Biochemist: The target is a VapC family toxin from a type II toxin-antitoxin system in Conexibacter, possibly just one domain, and the binder is a 63-residue minibinder.

Target: MVVDSSALLAIVSDEPEARQFSGALLRATDPLLSNVAFVECAQALVDRFGAVGATQLDHLVHALGLRRVPVDDALASAAADCCRSFGSGPAPAWLDAGGWISCALAHTLDRPLLFKGGDFLRTDVAVAC

Starting binder: MSEKEKKKEKYKRRIENIVEIYREYGNKDFFLFLLESAALSMEIPDNLLDEMLDYLIEALKEI

Computed backbone of the complex, before any changes:
Amino acid sequence: MVVDSSALLAIVSDEPEARQFSGALLRATDPLLSNVAFVECAQALVDRFGAVGATQLDHLVHALGLRRVPVDDALASAAADCCRSFGSGPAPAWLDAGGWISCALAHTLDRPLLFKGGDFLRTDVAVAC
Amino acid sequence: MSEKEKKKEKYKRRIENIVEIYREYGNKDFFLFLLESAALSMEIPDNLLDEMLDYLIEALKEI
């Protein structure tokens, strides 16, 4: 399972999907978080809670056993290919760089993605929940 | 329901959900993370704080 920042932030914010996403992550073995998705979480939590937000992120990563994945040239190229395939045309996905990298990581590893947001459904990603 | 009662009920429901996740999965670190997140996110009025702490303590005794 690959986890996008959108799913983690839904848990932190106690959105309606939080319990479903929590259960999916607690059942997962080796859940993956791209380093760009990690930075997106850090930015959102620090913006909201200051320095304590960074501590919260560390606790979340530890508690769920999230494995951070670096963005190498191959993954960046795969993310650019996802953007070319799904980011234009008649029903484009409106994802940011972190969203494209999450999709590309899930696609490259043939693993489902845990996310929140309708734009991910405009890609070919396998849905984790 | 008054605004005070709505806030009290929202807090209780969030704590109930956190406790149920722990009962189902048993992950102590994630349980503590969810409690920390709830504490940082929720502004509890001073006149409700003792009642909400008592509720949390009673819920924790059943773990």
């Amino acid at each position: 399972m690959v986890v996008d920042s959108s799913a983690l932030l839904a848990i932190v914010s106690d959105e309606p999907e939080a319990r479903q996403f929590s259960g999916a992550l607690l059942r997962a073995t080796d859940p993956l978080l791209s380093n760009v998705a990690f930075v997106e979480c850090a930015q959102a939590l620090v913006d909201r809670f200051g320095a304590v937000g960074a501590t919260q992120l560390d606790h979340l990563v530890h508690a769920l056993g999230l494995r951070r994945v670096p963005v190498d040239d191959a993954l960046a190229s795969a993310a650019a290919d996802c953007c070319r395939s799904f980011g234009s045309g008649p029903a484009p996905a409106w994802l940011d760089a972190g969203g494209w990298i999450s999709c590309a990581l899930a696609h490259t590893l043939d693993r489902p993605l845990l996310f929140k947001g309708g734009d991910f459904l405009r890609t070919d990603v396998a849905v984790a929940c | 329901m008054s605004e005070k009662e709505k806030k009290k009920e929202k807090y209780k429901r969030r704590i109930e959900n956190i406790v149920e996740i722990y009962r189902e999965y048993g992950n102590k670190d994630f349980f503590l993370f969810l409690l920390e997140s709830a504490a940082l996110s929720m502004e509890i009025p001073d006149n409700l704080l003792d009642e909400m702490l008592d509720y949390l303590i009673e819920a924790l005794k059943e773990i």

What is the site like?

Structural biologist: It is mostly helical. The target's I11, V12, L26, F49, L60 and L64 offer hydrophobic surface, alongside polar D14, R19, R27, Q56, H59 and H62. The binder meets it mainly with its first two helices. All structures and outcomes here are predictions, with no measured affinities behind them.

Biochemist: With the starting design as the baseline, what does Y25D+D29E+F30L do?

Structural biologist: It scores far below the baseline, and no reliable pose emerges. The binder's F30 normally sits among target I11, S22, L26, L60, A63 and L64, while its Y25 covers G23 and L26 and its D29 hydrogen-bonds to H62. Losing both rings plausibly costs packing, though the mutations can't be separated.

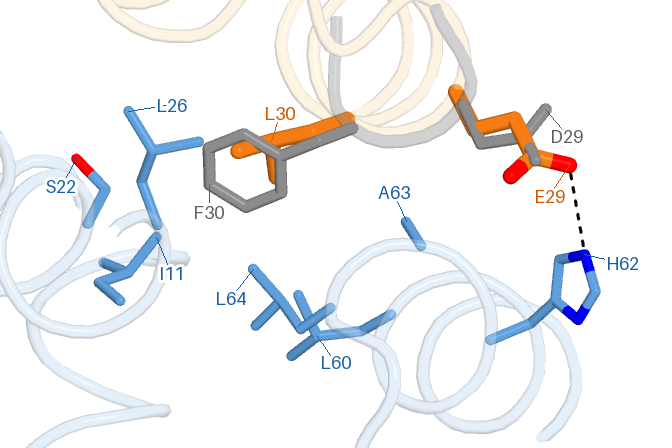
F30L and D29E near target L26, L60 and H62, with old side chains gray, new ones orange and target residues blue. Each close-up shows one of several predicted models, with close polar atoms joined by dashes; the text counts only contacts that most of the models share.

Biochemist: And E51D?

Structural biologist: It comes out about level. Neither acid makes lasting target contact from the third helix, so the baseline stays.

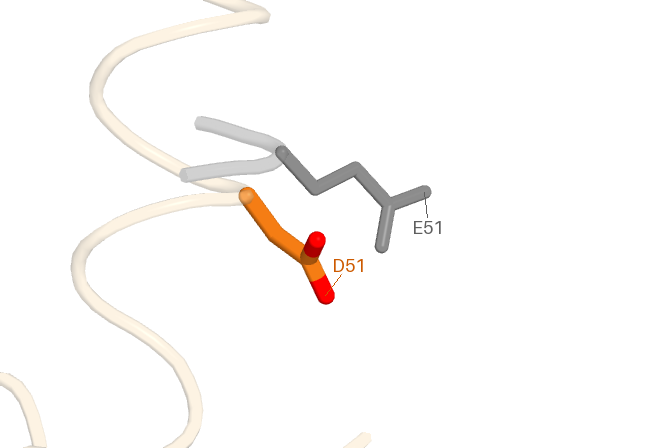
E51D, with no target residue close enough to draw.

Biochemist: What about S41T, in the second helix?

Structural biologist: The prediction hardly moves. Serine only grazes target V12, R48 and F49. Threonine, with its extra methyl, rests against F49, but is not adopted.

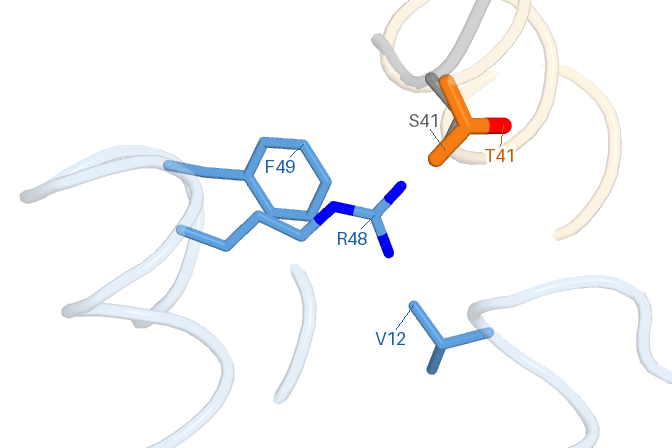
S41T beside target V12, R48 and F49.

Biochemist: How does K7L+E36D+S37N fare?

Structural biologist: It comes out ahead and becomes the baseline. The binder's N37 keeps serine's hydrogen bond to the target's V12 backbone, and its longer amide also lies against V12 and bonds to Q56. Binder D36 bonds to Q56 rather than H59, and position 7 stays off the interface. Asparagine's bridging is a plausible, unisolated cause.

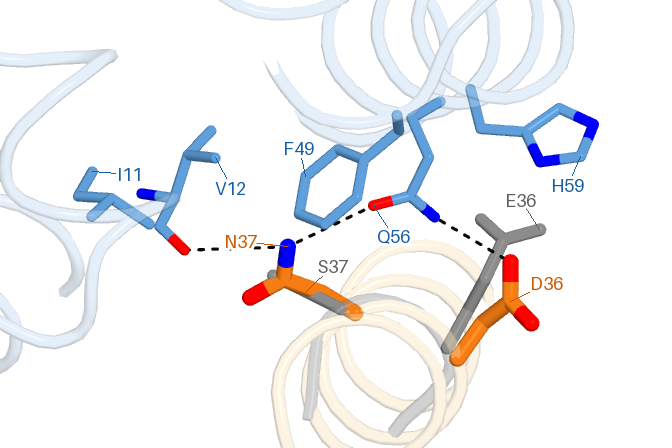
S37N and E36D near target V12, Q56 and H59.

Biochemist: What happens with R14I+E20D+F33Y?

Structural biologist: It is expected to hurt badly. The binder loses its salt bridges from R14 to target D14 and from E20 to target R19. Tyrosine covers target Q56, H59 and L60 as phenylalanine does, but the neighboring hydrogen bonds to Q56 disappear. Lost charge pairing may explain part of it.

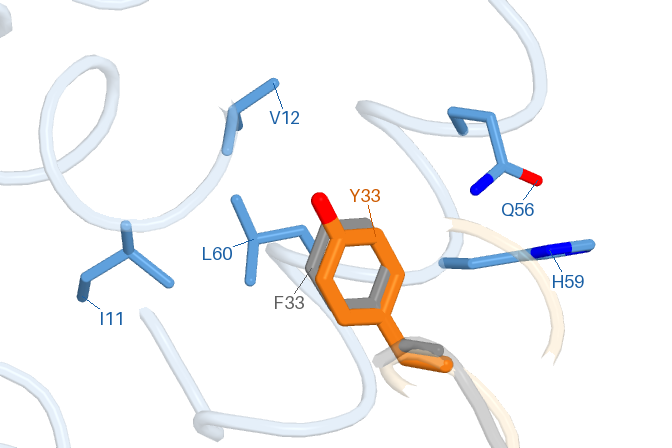
F33Y near target Q56, H59 and L60.

Biochemist: And N27E alone?

Structural biologist: That falls far behind, with no trustworthy pose. The binder's N27, in the loop between the first two helices, touches target L26 and hydrogen-bonds to the A63 backbone. Glutamate is longer, charged and lacks the amide donor, so it probably suits this spot poorly.

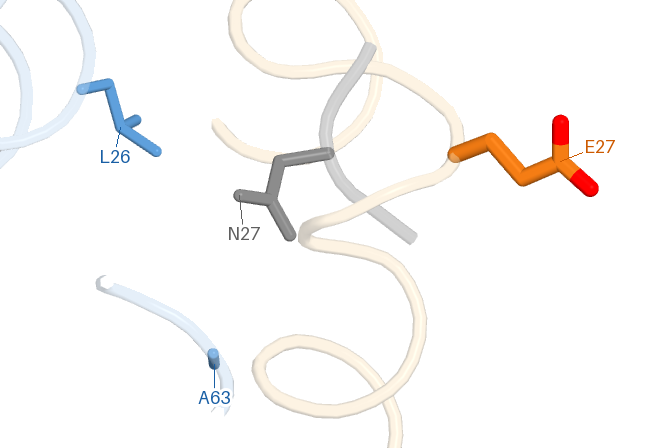
N27E near target L26 and A63, overlaid on the earlier design's pose.

Biochemist: What if D36E restores the original glutamate?

Structural biologist: It scores about the same, so D36 stays. Glutamate bonds to target H59 as well as Q56, with no evident benefit. Either acid seems acceptable, which suggests the earlier gain owes more to S37N or K7L.

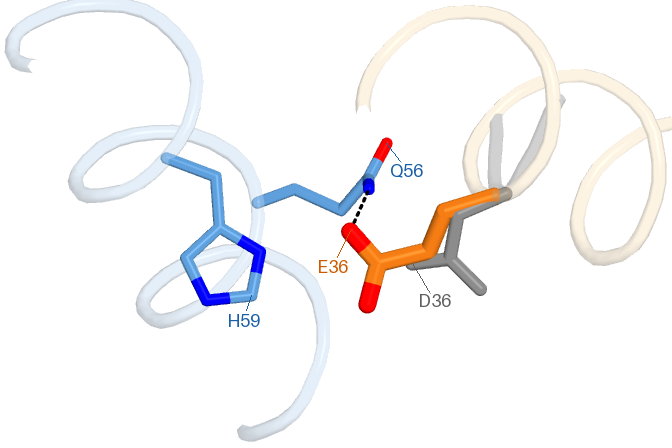
D36E beside target Q56 and H59.

Biochemist: How about L34Y?

Structural biologist: It is computed to be unfavorable. Leucine just brushes target I11, whereas tyrosine presses against it and hydrogen-bonds to its backbone and to target D14. Meanwhile the binder's F30 loses target A63. The larger ring may disturb the fit, but the added contacts don't explain the drop.

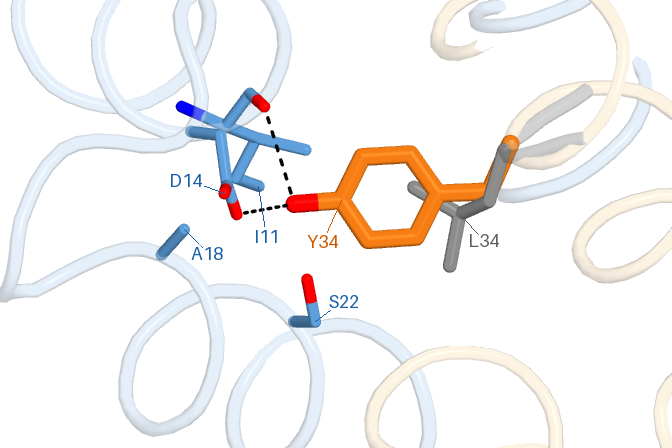
L34Y near target I11 and D14.

Biochemist: And E24A+Y25E+F33Y?

Structural biologist: That scores below the baseline. Alanine gives up the binder's E24 salt bridge to target R19. Binder E25 pairs with target R27 but no longer covers G23, and although Y33 keeps phenylalanine's partners, N37 stops resting on target V12. The new charge pair apparently can't offset the other changes.

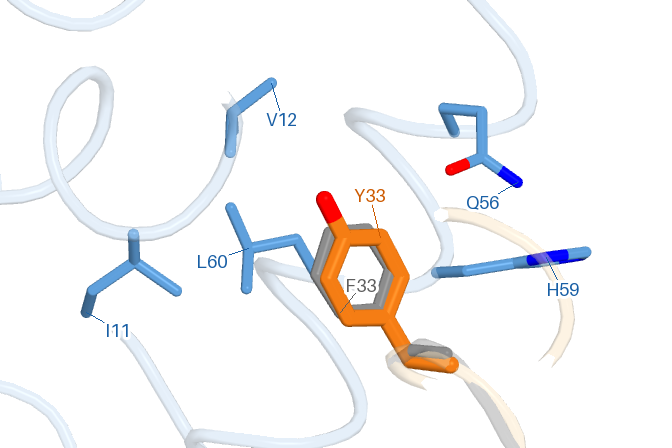
F33Y beside target V12, Q56, H59 and L60.

Biochemist: What does D29W+F30V+L40I give?

Structural biologist: It lands far behind, without a dependable pose. Valine is probably too small for the hydrophobic patch under binder F30. Tryptophan also replaces the acid that bonds to target H62, and isoleucine reshapes the side chain facing target F49 and V52, so the blame can't be assigned.

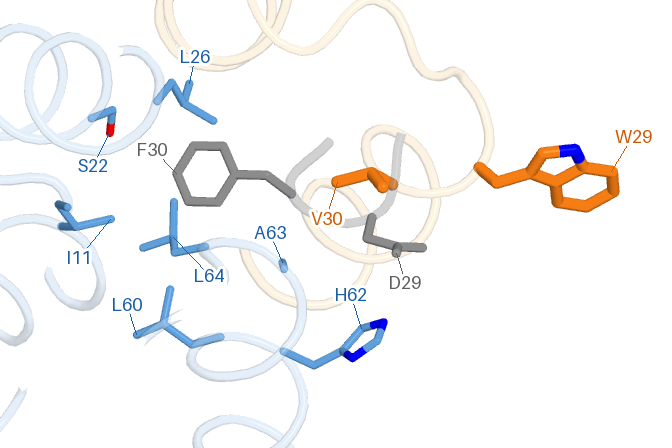
F30V and D29W near target L26, L60 and H62, overlaid on the earlier design's pose.

Biochemist: And R14K+D29E+F33S?

Structural biologist: A large loss is predicted, and the binder's placement is uncertain. Lysine and glutamate preserve the charges facing target D14 and H62, though with different geometry. Serine removes the ring covering target Q56, H59 and L60, chemically the most drastic change.

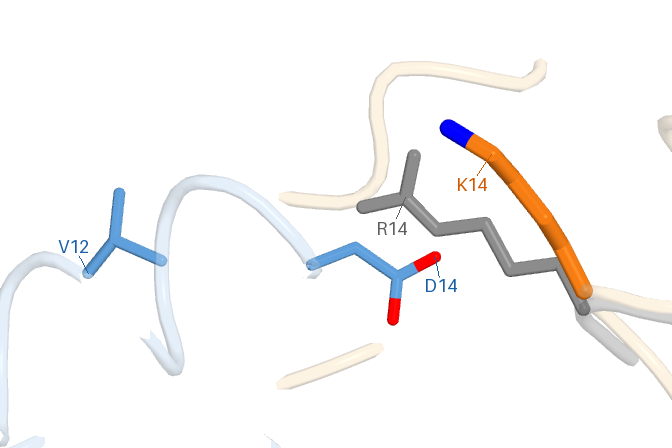
R14K near target V12 and D14, overlaid on the earlier design's pose.

Biochemist: How does R14I+E20D+F33I compare?

Structural biologist: It scores far below the baseline, with no convincing pose. Isoleucine can't pair with target D14, aspartate has less reach toward target R19, and binder position 33 trades a flat ring for a branched chain. R14I+E20D also appears in the tyrosine variant, so F33I needn't be responsible.

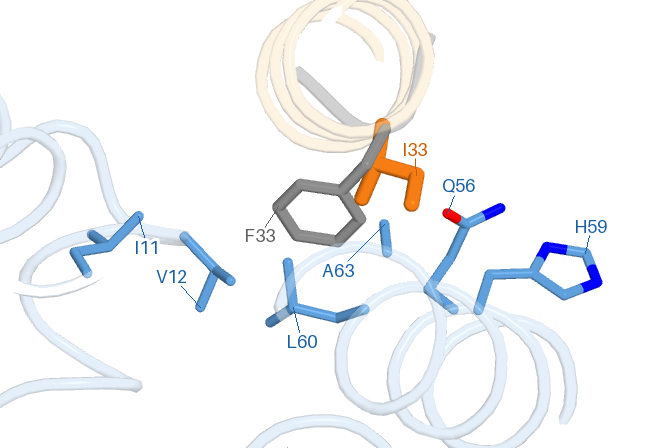
F33I near target Q56, H59 and L60.

Biochemist: What about Y25F+F30L+D36E?

Structural biologist: It comes out behind. Binder F25 still covers target G23 and L26, but has no hydroxyl to bond to R27. Binder L30 holds target L26, A63 and L64 while losing I11, S22 and L60. Since D36E alone is neutral, those two mutations are the likelier causes.

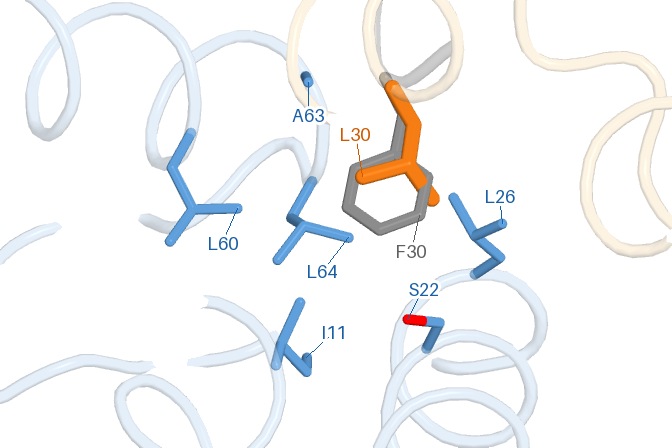
F30L among target I11, S22, L26, L60, A63 and L64.

Biochemist: And L34V+D36Y+S41L?

Structural biologist: That is computed to be strongly unfavorable, and no clear pose forms. Tyrosine replaces the acid bonding to target Q56, leucine adds bulk by target F49, and valine shortens the side chain near target I11. Crowding is possible, but without a pose that is a guess.

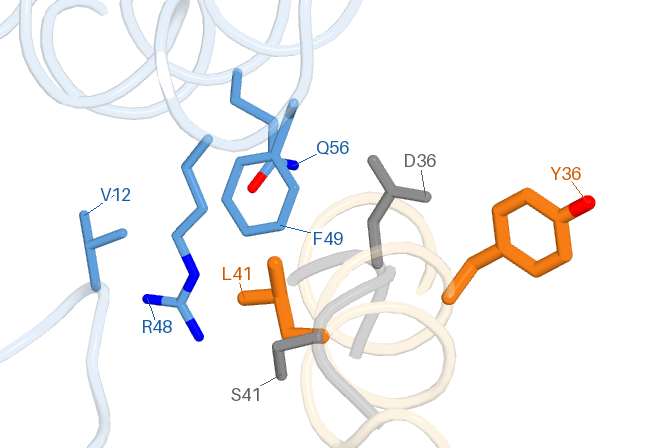
S41L and D36Y near target F49 and Q56, overlaid on the earlier design's pose.

Biochemist: What comes of R14E+D36N+N37L?

Structural biologist: It drops far behind, and the pose is unresolved. Glutamate would put a negative charge opposite target D14, while leucine can't make asparagine's hydrogen bonds to target V12 and Q56. Either could matter, as could neutralizing the binder's D36.

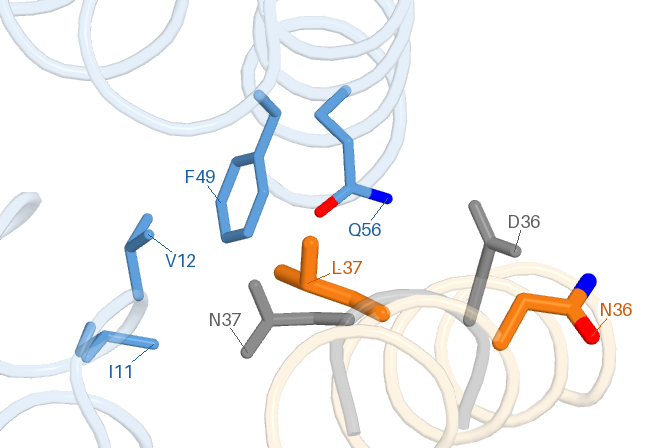
N37L and D36N near target V12 and Q56, overlaid on the earlier design's pose.

Biochemist: And Y55I, in the third helix?

Structural biologist: It is expected to help, and becomes the baseline. Neither residue has steady contact with the target, so the interface offers no explanation. An effect on the binder's own fold is conceivable.

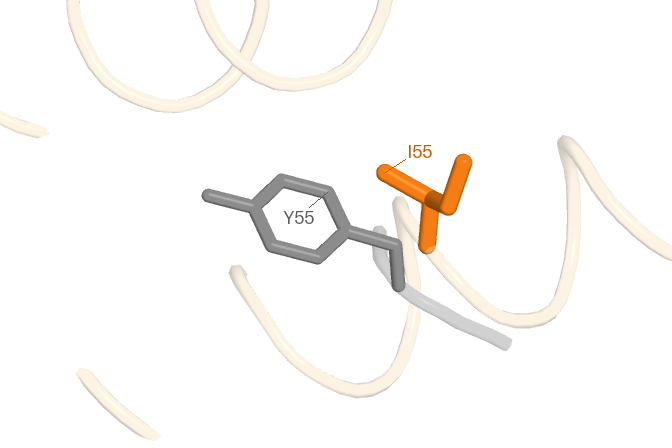
Y55I, with no target residue near enough to show.

Biochemist: How about R14Q+F33L+L40I?

Structural biologist: That scores far below the new baseline. Glutamine touches target D14 but forms no salt bridge. Binder L33 keeps target H59 and L60 but loses Q56, while I40 retains leucine's partners. Hydrogen bonds to target R19, Q56 and H62 also vanish, suggesting a broadly looser fit.

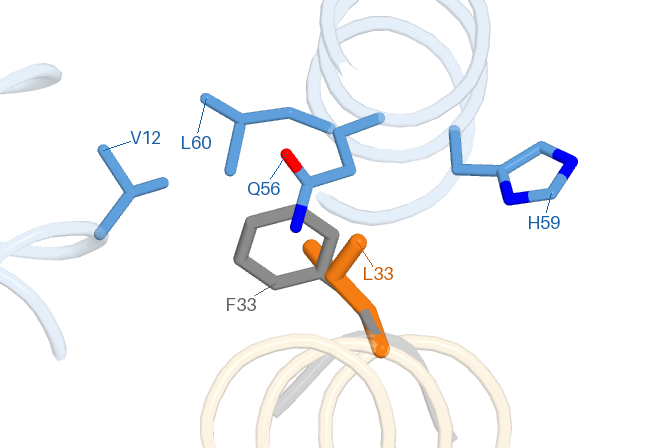
F33L near target Q56, H59 and L60.

Biochemist: What does I18A+S41T+I44L do?

Structural biologist: It comes out ahead, and all three mutations enter the baseline. Binder positions 18 and 44 stay off the interface, and T41 lies on target F49 as serine does by now. Target I11 passes from the binder's F30 to its F33, and hydrogen bonds to target H62 and from D36 to target Q56 are lost. These shifts don't clearly account for the gain, and S41T alone is neutral in the starting design.

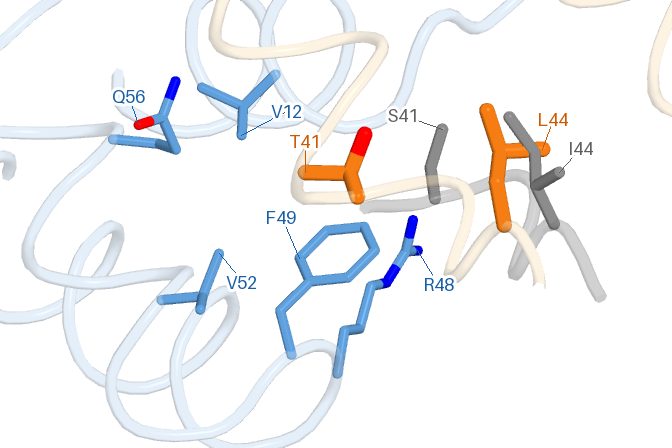
S41T and I44L near target R48, F49 and V52.

Biochemist: And E20D+Y25I+N37F?

Structural biologist: It is expected to hurt considerably. Binder F37 spreads over target V12, L45, F49 and Q56 but gives up asparagine's hydrogen bonds. Binder I25 loses target R27, and although D20 still pairs with target R19, the binder's R14 parts from target D14. Added hydrophobic contact seems not to repay the polar losses.

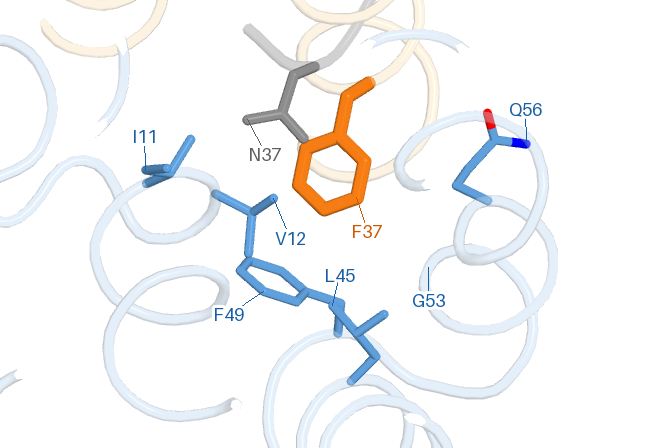
N37F near target V12, L45, F49 and Q56.

Biochemist: Which design is best overall?

Structural biologist: The one carrying K7L+I18A+E36D+S37N+S41T+I44L+Y55I. It scores far above the start, and its interface is confidently predicted.

Final binder: MSEKEKLKEKYKRRIENAVEIYREYGNKDFFLFLLDNAALTMELPDNLLDEMLDILIEALKEI

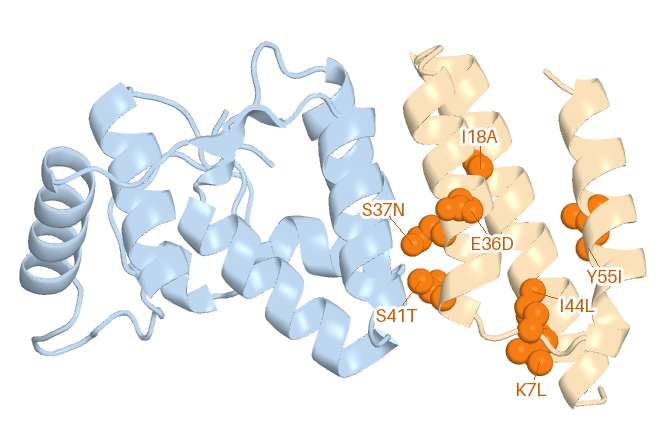
The whole final complex, target pale blue and binder pale orange, with side chains that differ from the start as orange spheres.

Biochemist: So what does this target want from a binder?

Structural biologist: The predictions favor an aromatic center with polar contacts around it. That means phenylalanine at binder position 30 against target L26, L60 and L64, phenylalanine at 33 over target Q56, H59 and L60, and tyrosine at 25 reaching target R27. Around them, they favor arginine at 14 opposite target D14, glutamates at 20 and 24 by target R19, and asparagine at 37 linking target V12 and Q56. Much of this is inferred from combined mutations.

Single mutations argue for keeping asparagine over glutamate at binder position 27 and leucine over tyrosine at 34, and for isoleucine over tyrosine at 55, away from the site. Position 36 accepts either acid, and 41 serine or threonine. The predictions disfavor variants that shrink the central rings, remove the charge pairs or make position 37 hydrophobic, even when new contacts appear.